A binder for this alpha/beta hydrolase family protein, from an unclassified Lachnospiraceae bacterium, faces a mixed chemical problem. The site combines loops, which expose backbone groups and charged side chains, with helices that bear both nonpolar and charged residues. Covering nonpolar surface is generally favorable, but a polar group stripped of its water needs a new partner.

The target sequence is: MNSKKLFVIFPGMGYTKDKPLLYYASKIARNKDYEITDIDYTHFFTAAKFDDAEVDVKIEKSYEMVVEKLGAVDFKAYDTVVFAGKSMGTMLSARYAEEYGVEAEQLWYTPLEPTYEHGCREAIAFIGTNDPFSDVVKMGEIAKAQGIPLYVYEGGNHSLETGDMETDLKTLGDVMKHTEEFLK

The starting binder is a nanobody: QVQLQESGGGLVQAGGSLRVSCAASGRPVDAFTVAWFRQAPGKEREFLAAMNPEGGTEYGDSVRGRFTISRDYAKNSVDLQLDGLRPEDTAVYYCAARESLVFGGGEEDYDYWGQGTQVTVSS

Here is the predicted structure of the unmutated complex.
């Protein structure tokens, strides 16, 4: 009898499940027989849905969708649960795991400082040295203190890209190698 | 703290194409959500397209499928490819930036503006 495995995708504000980091992570998970699901909150952050609401309100609305979607999931039915987040999505996945006591292993693609405030124990993270939304030195110190492996990519922006095709493909390959090793 | 400069405007025949470029100086362009607007004489500024730091894109309904927003790291720019141009696309094209991952839908949501580049489409 095959193990039952769940892979949950937490997009960024504009980084959807179809962008490279989340796309290839989910493809690896599918090849390892994970059931794939995602949470669709990116529509709060499009220009067509812009309103006067503060970004904090949009983040909370996104978290409400996480709670609603994952509240319908019987996590006890799964032998392995993985949360794969991008940017804001890492904040939401870490928060949910802590608040609802879900034992999820976590993939953090370009996490933010608040991601580390939730006490998650089983995670690996990936950041770039040229990411304007992450302080590589500070993130390195936090990751070391918590014992969370952090993979750092020279020149990478908030998408782990430099704009040089050859470099970006090698970066993506390395990120996915670590992702594959992390997934059971 | 960022300065924006548009280029690439000009005169083009209906059905033609142009590429307008928004070069940023002082800061990396991928630290911002960058949007393109246009304004024809006597009309309000119209949102056309935006790209956020995560590479997410958004398009106004009037230009969806005809215009393509992209980022050029070597030029530190956000460009808008204008295809299938029509006389009603004649306007001054402006780029704007906000230091946020969140898209703005209206001109009041953007803090930094370029001077504009004229696009004229003849019949």
């Amino acid at each position: 009898m095959n193990s039952k495995k769940l892979f949950v995708i937490f997009p960024g504000m504009g980084y959807t499940k179809d962008k490279p980091l989340l796309y290839y992570a989910s493809k690896i998970a599918r090849n390892k027989d994970y059931e794939i699901t995602d949470i669709d909150y990116t529509h709060f952050f499009t220009a067509a849905k812009f309103d006067d609401a503060e970004v904090d309100v949009k983040i909370e609305k996104s978290y409400e969708m996480v709670v609603e979607k994952l509240g319908a999931v019987d996590f006890k039915a799964y032998d392995t649960v993985v949360f794969a987040g991008k940017s804001m999505g890492t904040m939401l996945s870490a928060r949910y795991a802590e608040e609802y006591g879900v034992e999820a292993e976590q993939l953090w693609y370009t996490p933010l400082e608040p991601t580390y405030e939730h006490g998650c124990r089983e995670a690996i993270a990936f950041i770039g040295t040229n990411d304007p939304f992450s302080d590589v030195v500070k993130m390195g110190e936090i990751a070391k203190a918590q014992g969370i492996p952090l993979y750092v990519y020279e020149g990478g922006n908030h998408s782990l890209e430099t704009g040089d095709m050859e470099t970006d493909l090698k970066t993506l390959g390395d990120v996915m190698k670590h992702t594959e090793e992390f997934l059971k | 703290q960022v300065q924006l400069q548009e280029s690439g405007g000009g005169l083009v025949q209906a059905g033609g194409s142009l590429r307008v470029s928004c070069a940023a100086s002082g800061r990396p362009v991928d630290a911002f959500t960058v949007a393109w607007f246009r304004q024809a004489p006597g009309k309000e500024r119209e949102f056309l397209a935006a790209m956020n730091p995560e590479g997410g894109t958004e398009y106004g309904d009037s230009v969806r499928g005809r215009f393509t927003i992209s980022r050029d790291y070597a030029k530190n720019s956000v460009d808008l490819q204008l295809d299938g141009l029509r006389p009603e696309d004649t306007a001054v094209y402006y780029c704007a930036a906000r230091e946020s991952l969140v898209f703005g839908g209206g001109e009041e949501d953007y803090d930094y503006w370029g001077q504009g580049t004229q696009v004229t489409v003849s019949s």

Residues are numbered sequentially along each chain, without an antibody numbering scheme. All structures here are computed models, and the effects on binding are predicted from them, not measured. Each candidate is made from, and compared with, the parent sequence, meaning the best design so far.

The first candidate combines A31R in the binder's CDR1 loop with G105N in CDR3. Ala31 rests against target Pro132, while Gly105 only grazes target Ala47 and Phe50. The pair is predicted to be harmful. Arg31 stays on Pro132, Asn105 meets target Ala47 and hydrogen-bonds with the backbone of Ala48 and Lys49, and binder Glu54 gains a hydrogen bond to target Ser87. These added contacts do not explain the decline.

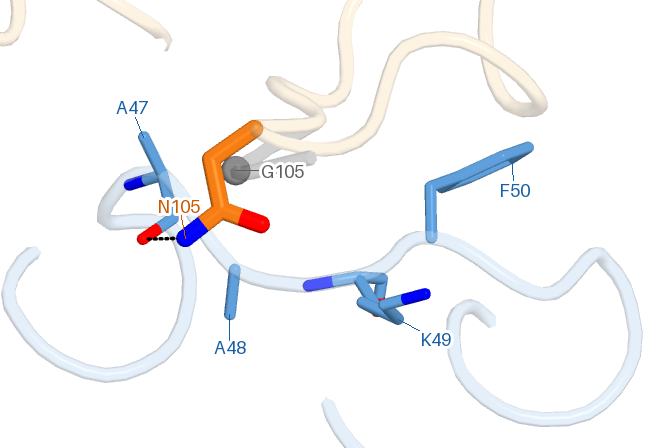
G105N beside target Ala47, Ala48, Lys49 and Phe50, with the old side chain in gray, the new one in orange and target residues in blue. In every panel, a dashed line is a polar contact in that particular model; some don't hold up in repeat predictions, and the text doesn't count them.

The next candidate pairs A31R, again at target Pro132, with G55A in CDR2, where the glycine backbone hydrogen-bonds to target Lys19. It is expected to be a weaker binder. Arg31 adds a hydrogen bond to target Asn130, but Ala55 loses the bond to Lys19. That loss may matter, although the arginine, common to both candidates so far, could also be responsible.

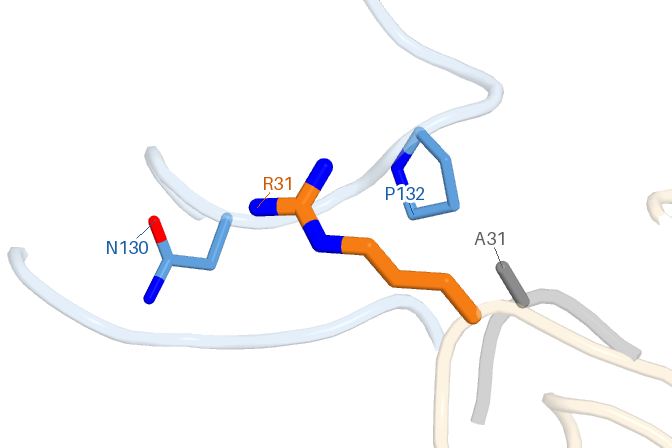
A31R with target Asn130 and Pro132.

G56E and G105A replace a CDR2 glycine that lightly touches target Gly14 and Lys19 and the CDR3 glycine near target Ala47 and Phe50. Together they are predicted to be very harmful. The binder can no longer be placed reliably, so there are no new contacts to interpret. Glycine permits tight approaches and unusual backbone angles, and either loop may depend on that freedom.

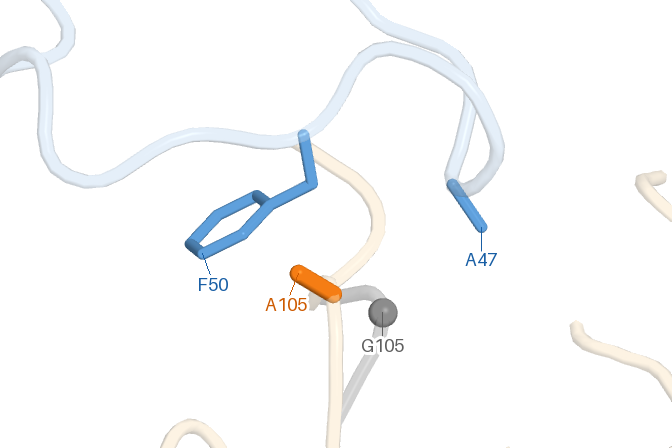
G105A, laid onto the parent sequence's pose, near target Ala47 and Phe50.

G55N and E58D both fall in CDR2, where Gly55 bonds to target Lys19 and Glu58 lies against target Thr46 and Ala47. This candidate is expected to be a stronger binder and becomes the parent sequence. Asn55 preserves the backbone bond to Lys19, while Asp58 stays on Thr46 and forms a hydrogen bond to the backbone of Ala47. The new bond may contribute, but neither substitution can be credited separately.

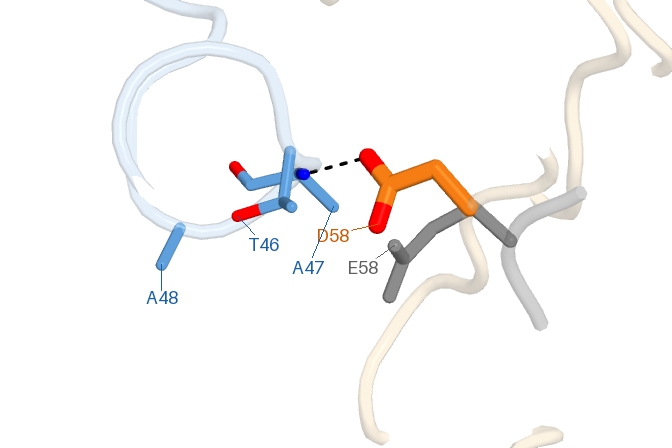
E58D alongside target Thr46, Ala47 and Ala48.

D30N alters a CDR1 aspartate that hydrogen-bonds to target Asn157, and G104H a CDR3 glycine with no consistent partner. The combination is predicted to be strongly harmful. Asn30 still touches Asn157 but loses the hydrogen bond, while His104 settles against target Asp52. A carboxylate usually accepts hydrogen bonds better than an amide does, which suggests a cost at position 30, though the histidine may share the blame.

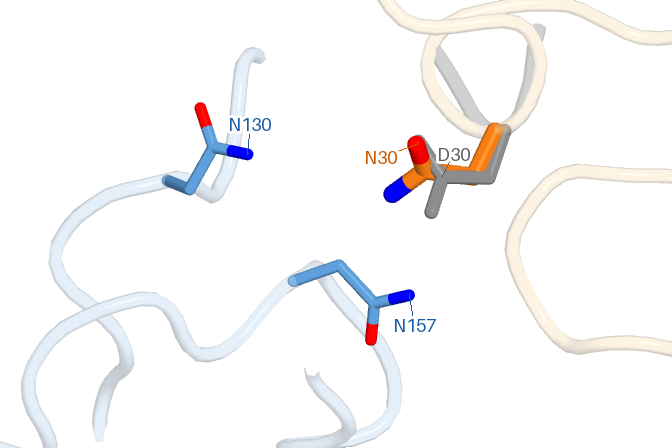
D30N next to target Asn130 and Asn157.

In CDR3, L101I is combined with G105F. Leu101 nestles among target Met13, Phe133 and His158, and Gly105 skims target Phe50. A much weaker binder is expected. Phe105 contacts target Ala47 and Phe50, but Ile101 no longer reaches His158, and binder Val102 loses Met13. Isoleucine branches closer to the backbone than leucine and may fit this surface less well; the new ring could also disturb the loop.

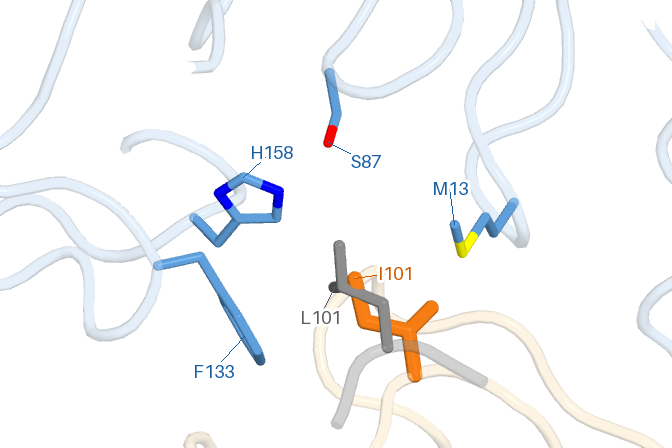
L101I among target Met13, Ser87, Phe133 and His158.

Another candidate carries N55K and F103W. Asn55 holds the backbone bond to target Lys19, and Phe103 in CDR3 leans on target Phe45. These substitutions are predicted to be harmful. Lys55 trades the Lys19 bond for a salt bridge with target Glu161, and Trp103 spreads over target Phe45, Thr46 and Ala47, hydrogen-bonding to the Phe45 backbone. The gains may be outweighed by the lost bond, or by repulsion as binder Asp109 comes close to target Asp52.

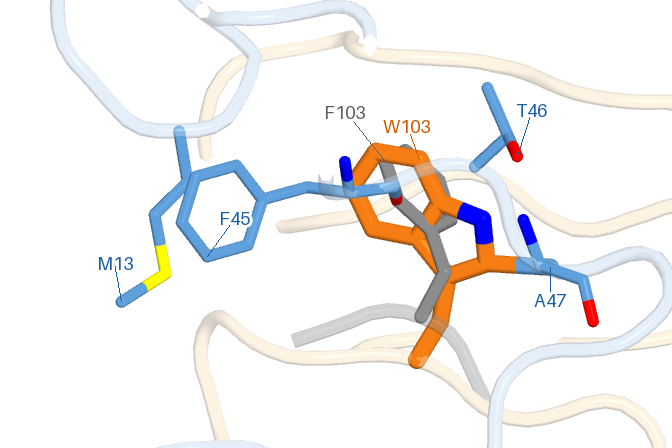
F103W with target Met13, Phe45, Thr46 and Ala47.

E54Q and D58W replace acidic residues in CDR2. Glu54 forms a salt bridge with target Lys86, hydrogen-bonds to the backbone of Met13 and Gly14, and lies against Tyr15 and His158; Asp58 engages target Thr46 and Ala47. The candidate is expected to be a far weaker binder. Gln54 loses the backbone bonds and has only a hydrogen bond in place of the salt bridge, while Trp58 lies along target Phe45 and Thr46, bonding to the Phe45 backbone. Backbone amides beside a lysine make a natural site for an anion, so the lost charge at position 54 is a likely cause, although it is not tested alone.

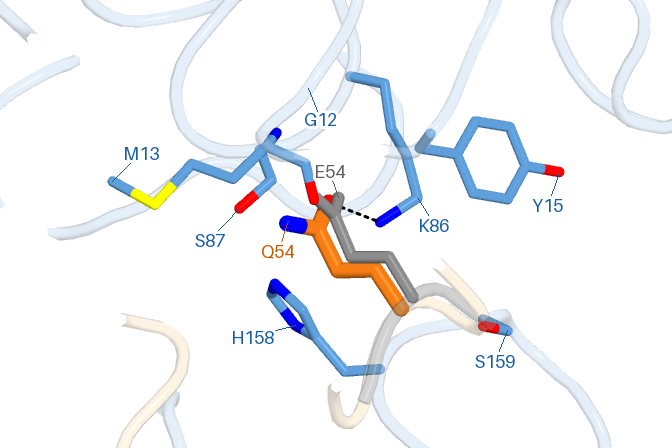
E54Q amid target Met13, Tyr15, Lys86, Ser87 and His158.

D58N is next paired with L101I, changing the aspartate at target Thr46 and Ala47 and the leucine at target Met13, Phe133 and His158. The change is predicted to be harmful. Asn58 hydrogen-bonds to the backbone of both Thr46 and Ala47, but Ile101 again lets go of His158. Seeing the same loss beside a different substitution strengthens the suspicion that leucine's shape matters.

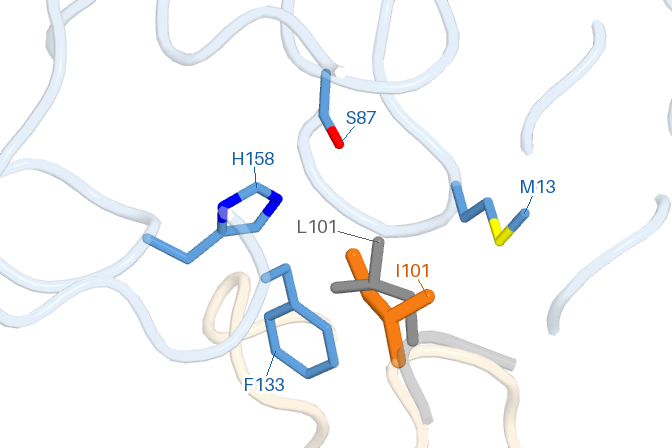
L101I in relation to target Met13, Phe133 and His158.

E54I and N55Y change neighbors in CDR2: the glutamate paired with target Lys86 and the asparagine bonded to target Lys19. The result is expected to be a much weaker binder, and no dependable arrangement of the complex emerges. Isoleucine cannot make the carboxylate's polar interactions, which fits the earlier glutamine result, but the bulky tyrosine may also interfere.

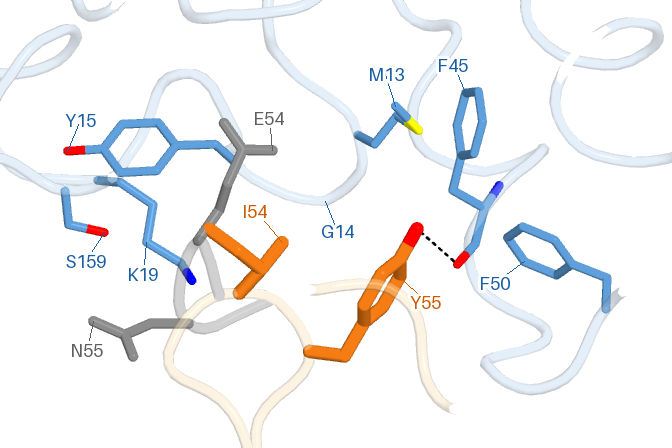
E54I and N55Y near target Met13, Gly14, Tyr15 and Lys19.

The single substitution D109S removes a charge from a CDR3 residue that just brushes target Phe50. It is predicted to be harmless, with no clear benefit, and is not carried forward. Ser109 forms a hydrogen bond to target Asp52. At the edge of an interface, such a bond may do little more than replace one with water.

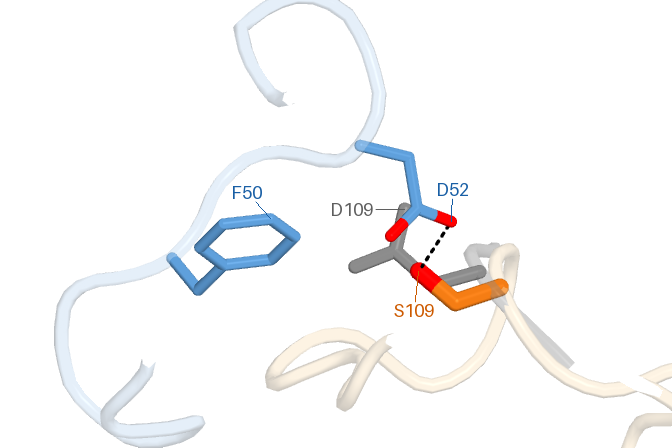
D109S beside target Phe50 and Asp52.

F103I and G105F remove the CDR3 ring that rests on target Phe45 and add one at the glycine near target Phe50. This exchange is predicted to be very harmful. Ile103 leaves Phe45 and makes only glancing contact with Phe50, while Phe105 lies against target Ala47 and Ala48. The lost aromatic contact may be costly, and so may the lost glycine, since every candidate altering position 105 has fared worse.

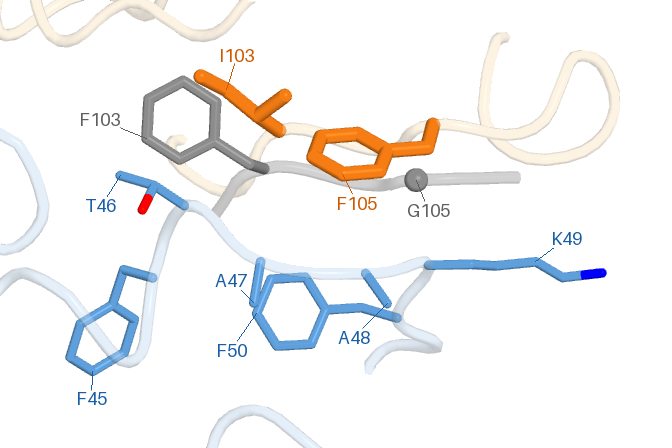
G105F and F103I along the target stretch from Phe45 to Phe50.

F32Y adds a hydroxyl to a CDR1 ring that makes no lasting contact with the target. The candidate is expected to be neither a stronger nor a weaker binder, and the parent sequence stays. Tyr32 finds no steady partner either, which probably explains the indifference.

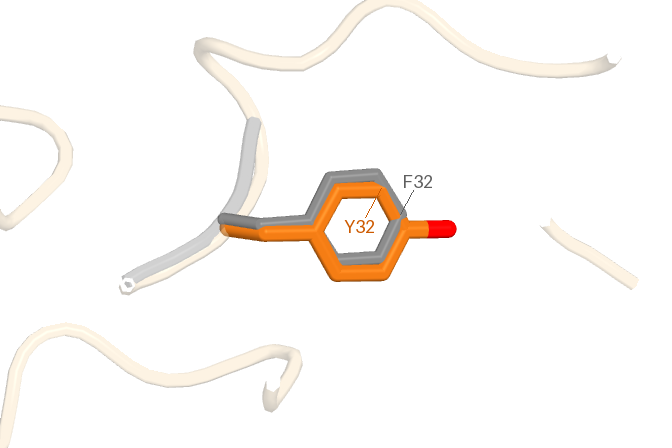
F32Y, with no target residue close enough to be drawn.

V102F and G104F put additional rings into CDR3. Val102 touches target Met13 and Val55, whereas Gly104 has no regular contact. The pair is predicted to be helpful, and both substitutions enter the parent sequence. Phe102 keeps the valine's partners and extends to target Phe45 and Ile59; Phe104 only skirts the surface around target Phe50, Asp52 and Val55. Fuller coverage of the nonpolar patch by Phe102 is a plausible reason, but its effect is not separated from that of Phe104.

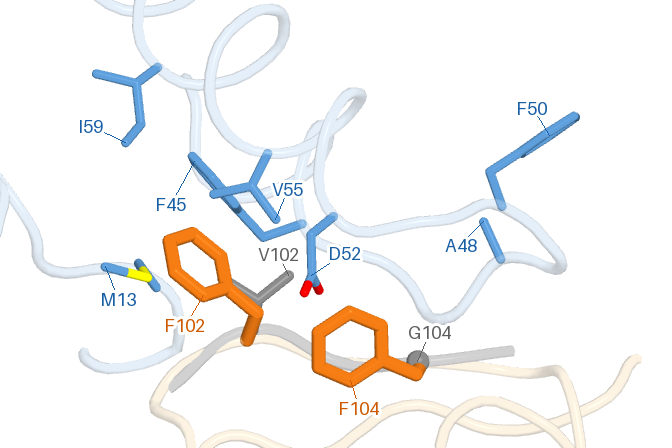
V102F and G104F with target Met13, Phe45, Phe50, Asp52, Val55 and Ile59.

S100Y enlarges a CDR3 serine that lies at the fringe of target Phe133. The substitution is predicted to be severely harmful, and the model leaves the binder's position uncertain. Although a ring beside Phe133 might seem attractive, there may be no room for one without displacing the loop.

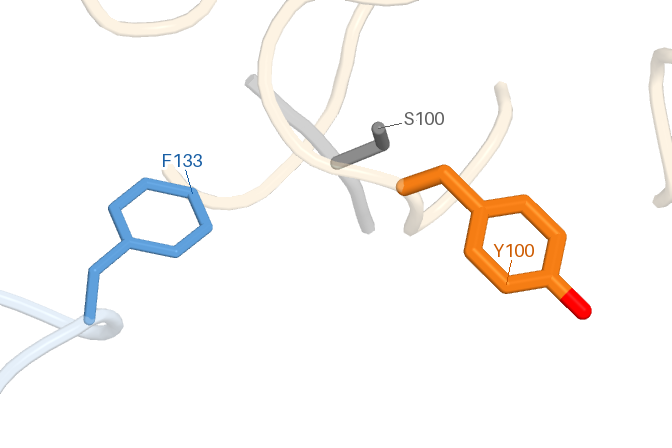
S100Y near target Phe133.

S100D puts a carboxylate in place of the same serine, still in faint contact with target Phe133. This candidate is expected to be a weaker binder. Asp100 remains marginal, but contacts shift elsewhere: binder Arg98 loses a salt bridge with target Asp52, and binder Phe102 loses target Ile59, while binder Pro53 and Phe103 pick up target Ser159 and Thr46, respectively. Taken with the tyrosine result, this suggests that a small, neutral residue here helps position CDR3.

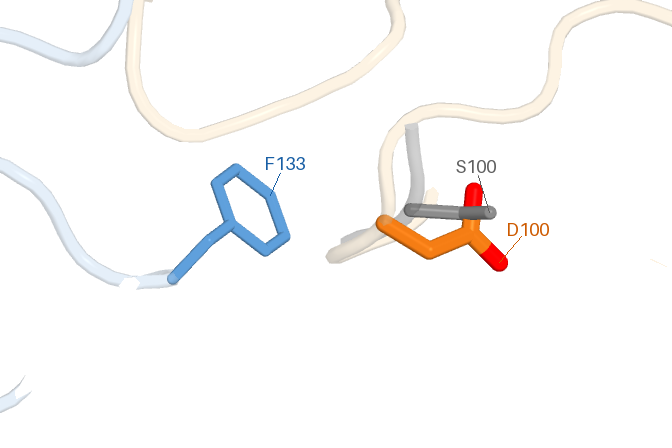
S100D near target Phe133.

D58T and L101F alter the aspartate bonded to the backbone of target Ala47 and the leucine seated against target Met13, Phe133 and His158. A far weaker binder is expected, with no trustworthy placement on the target. A rigid ring may be too large for the leucine's space, in keeping with the sensitivity to shape suggested by isoleucine, though a cost from the threonine cannot be excluded.

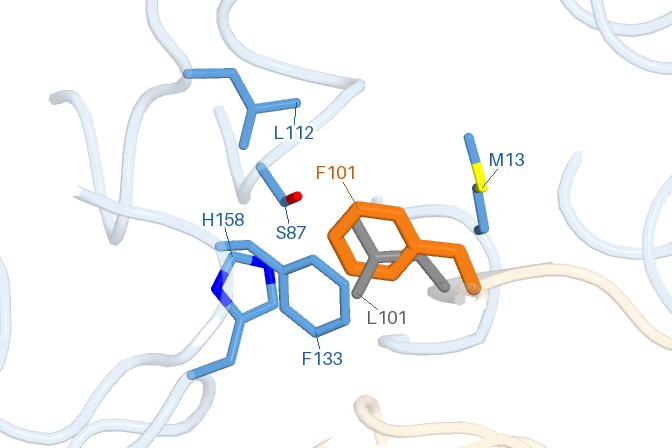
L101F among target Met13, Ser87, Leu112, Phe133 and His158.

D58R reverses the charge of the CDR2 residue that touches target Thr46 and bonds to the Ala47 backbone. It is predicted to be helpful and joins the parent sequence. Arg58 gives up those contacts for a salt bridge with target Asp51. Binder Glu54 now touches target Gly14, binder Gly56 makes a backbone hydrogen bond with the same residue, and binder Phe102 exchanges target Phe45 for Lys58. Binder Phe47 loses target Ala47, and the bridge from binder Arg98 to target Asp52 opens. The long, positive side chain appears to reach a partner that an aspartate would repel, perhaps also seating CDR2 more closely.

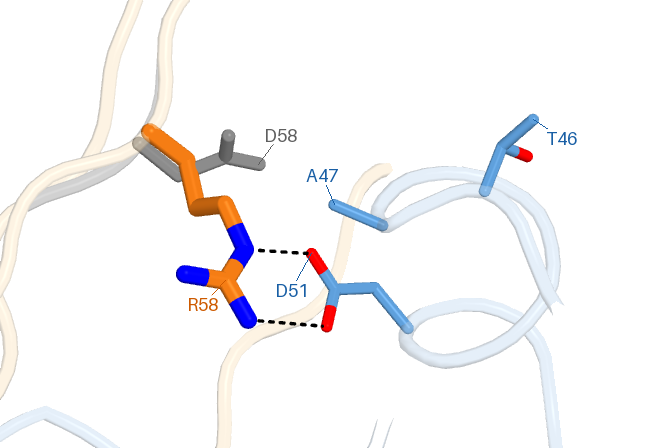
D58R with target Thr46, Ala47 and Asp51.

The best design overall differs from the start by G55N, E58R, V102F and G104F. Its interface is modelled with confidence, and it is expected to be a much stronger binder than the starting nanobody.

Its sequence is: QVQLQESGGGLVQAGGSLRVSCAASGRPVDAFTVAWFRQAPGKEREFLAAMNPENGTRYGDSVRGRFTISRDYAKNSVDLQLDGLRPEDTAVYYCAARESLFFFGGEEDYDYWGQGTQVTVSS

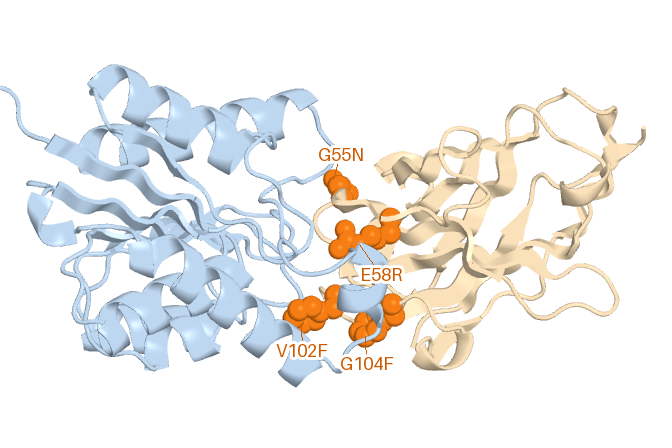
The whole final complex, with the target in pale blue, the binder in pale orange and the side chains that differ from the start as orange spheres.

For this target, the predictions favor a polar anchor in CDR2 and a nonpolar surface on CDR3. The anchor is a glutamate at binder position 54, meeting target Lys86 and the backbone of Met13 and Gly14. Around it, the favored residues are an asparagine at 55 that preserves the backbone bond to target Lys19, a glycine at 56, and an arginine at 58 that reaches target Asp51. In CDR3, they are leucine at 101 against target Phe133 and His158, phenylalanine at 102 over target Met13, Val55, Ile59 and Met88, and phenylalanines at 103 and 104 alongside. In CDR1, an aspartate at 30 supplies the hydrogen bond to target Asn157.

The predictions disfavor a bulky or acidic residue at binder position 100. With less certainty, because the evidence comes from paired substitutions, they also argue against removing the charge at 30 or 54, placing arginine at 31, reshaping 101 or 103, and replacing the glycines at 56 and 105. Tyrosine at 32 and serine at 109 are tolerated without clear gain. Several candidates add contacts and still fare worse, so each new interaction must be weighed against what it displaces.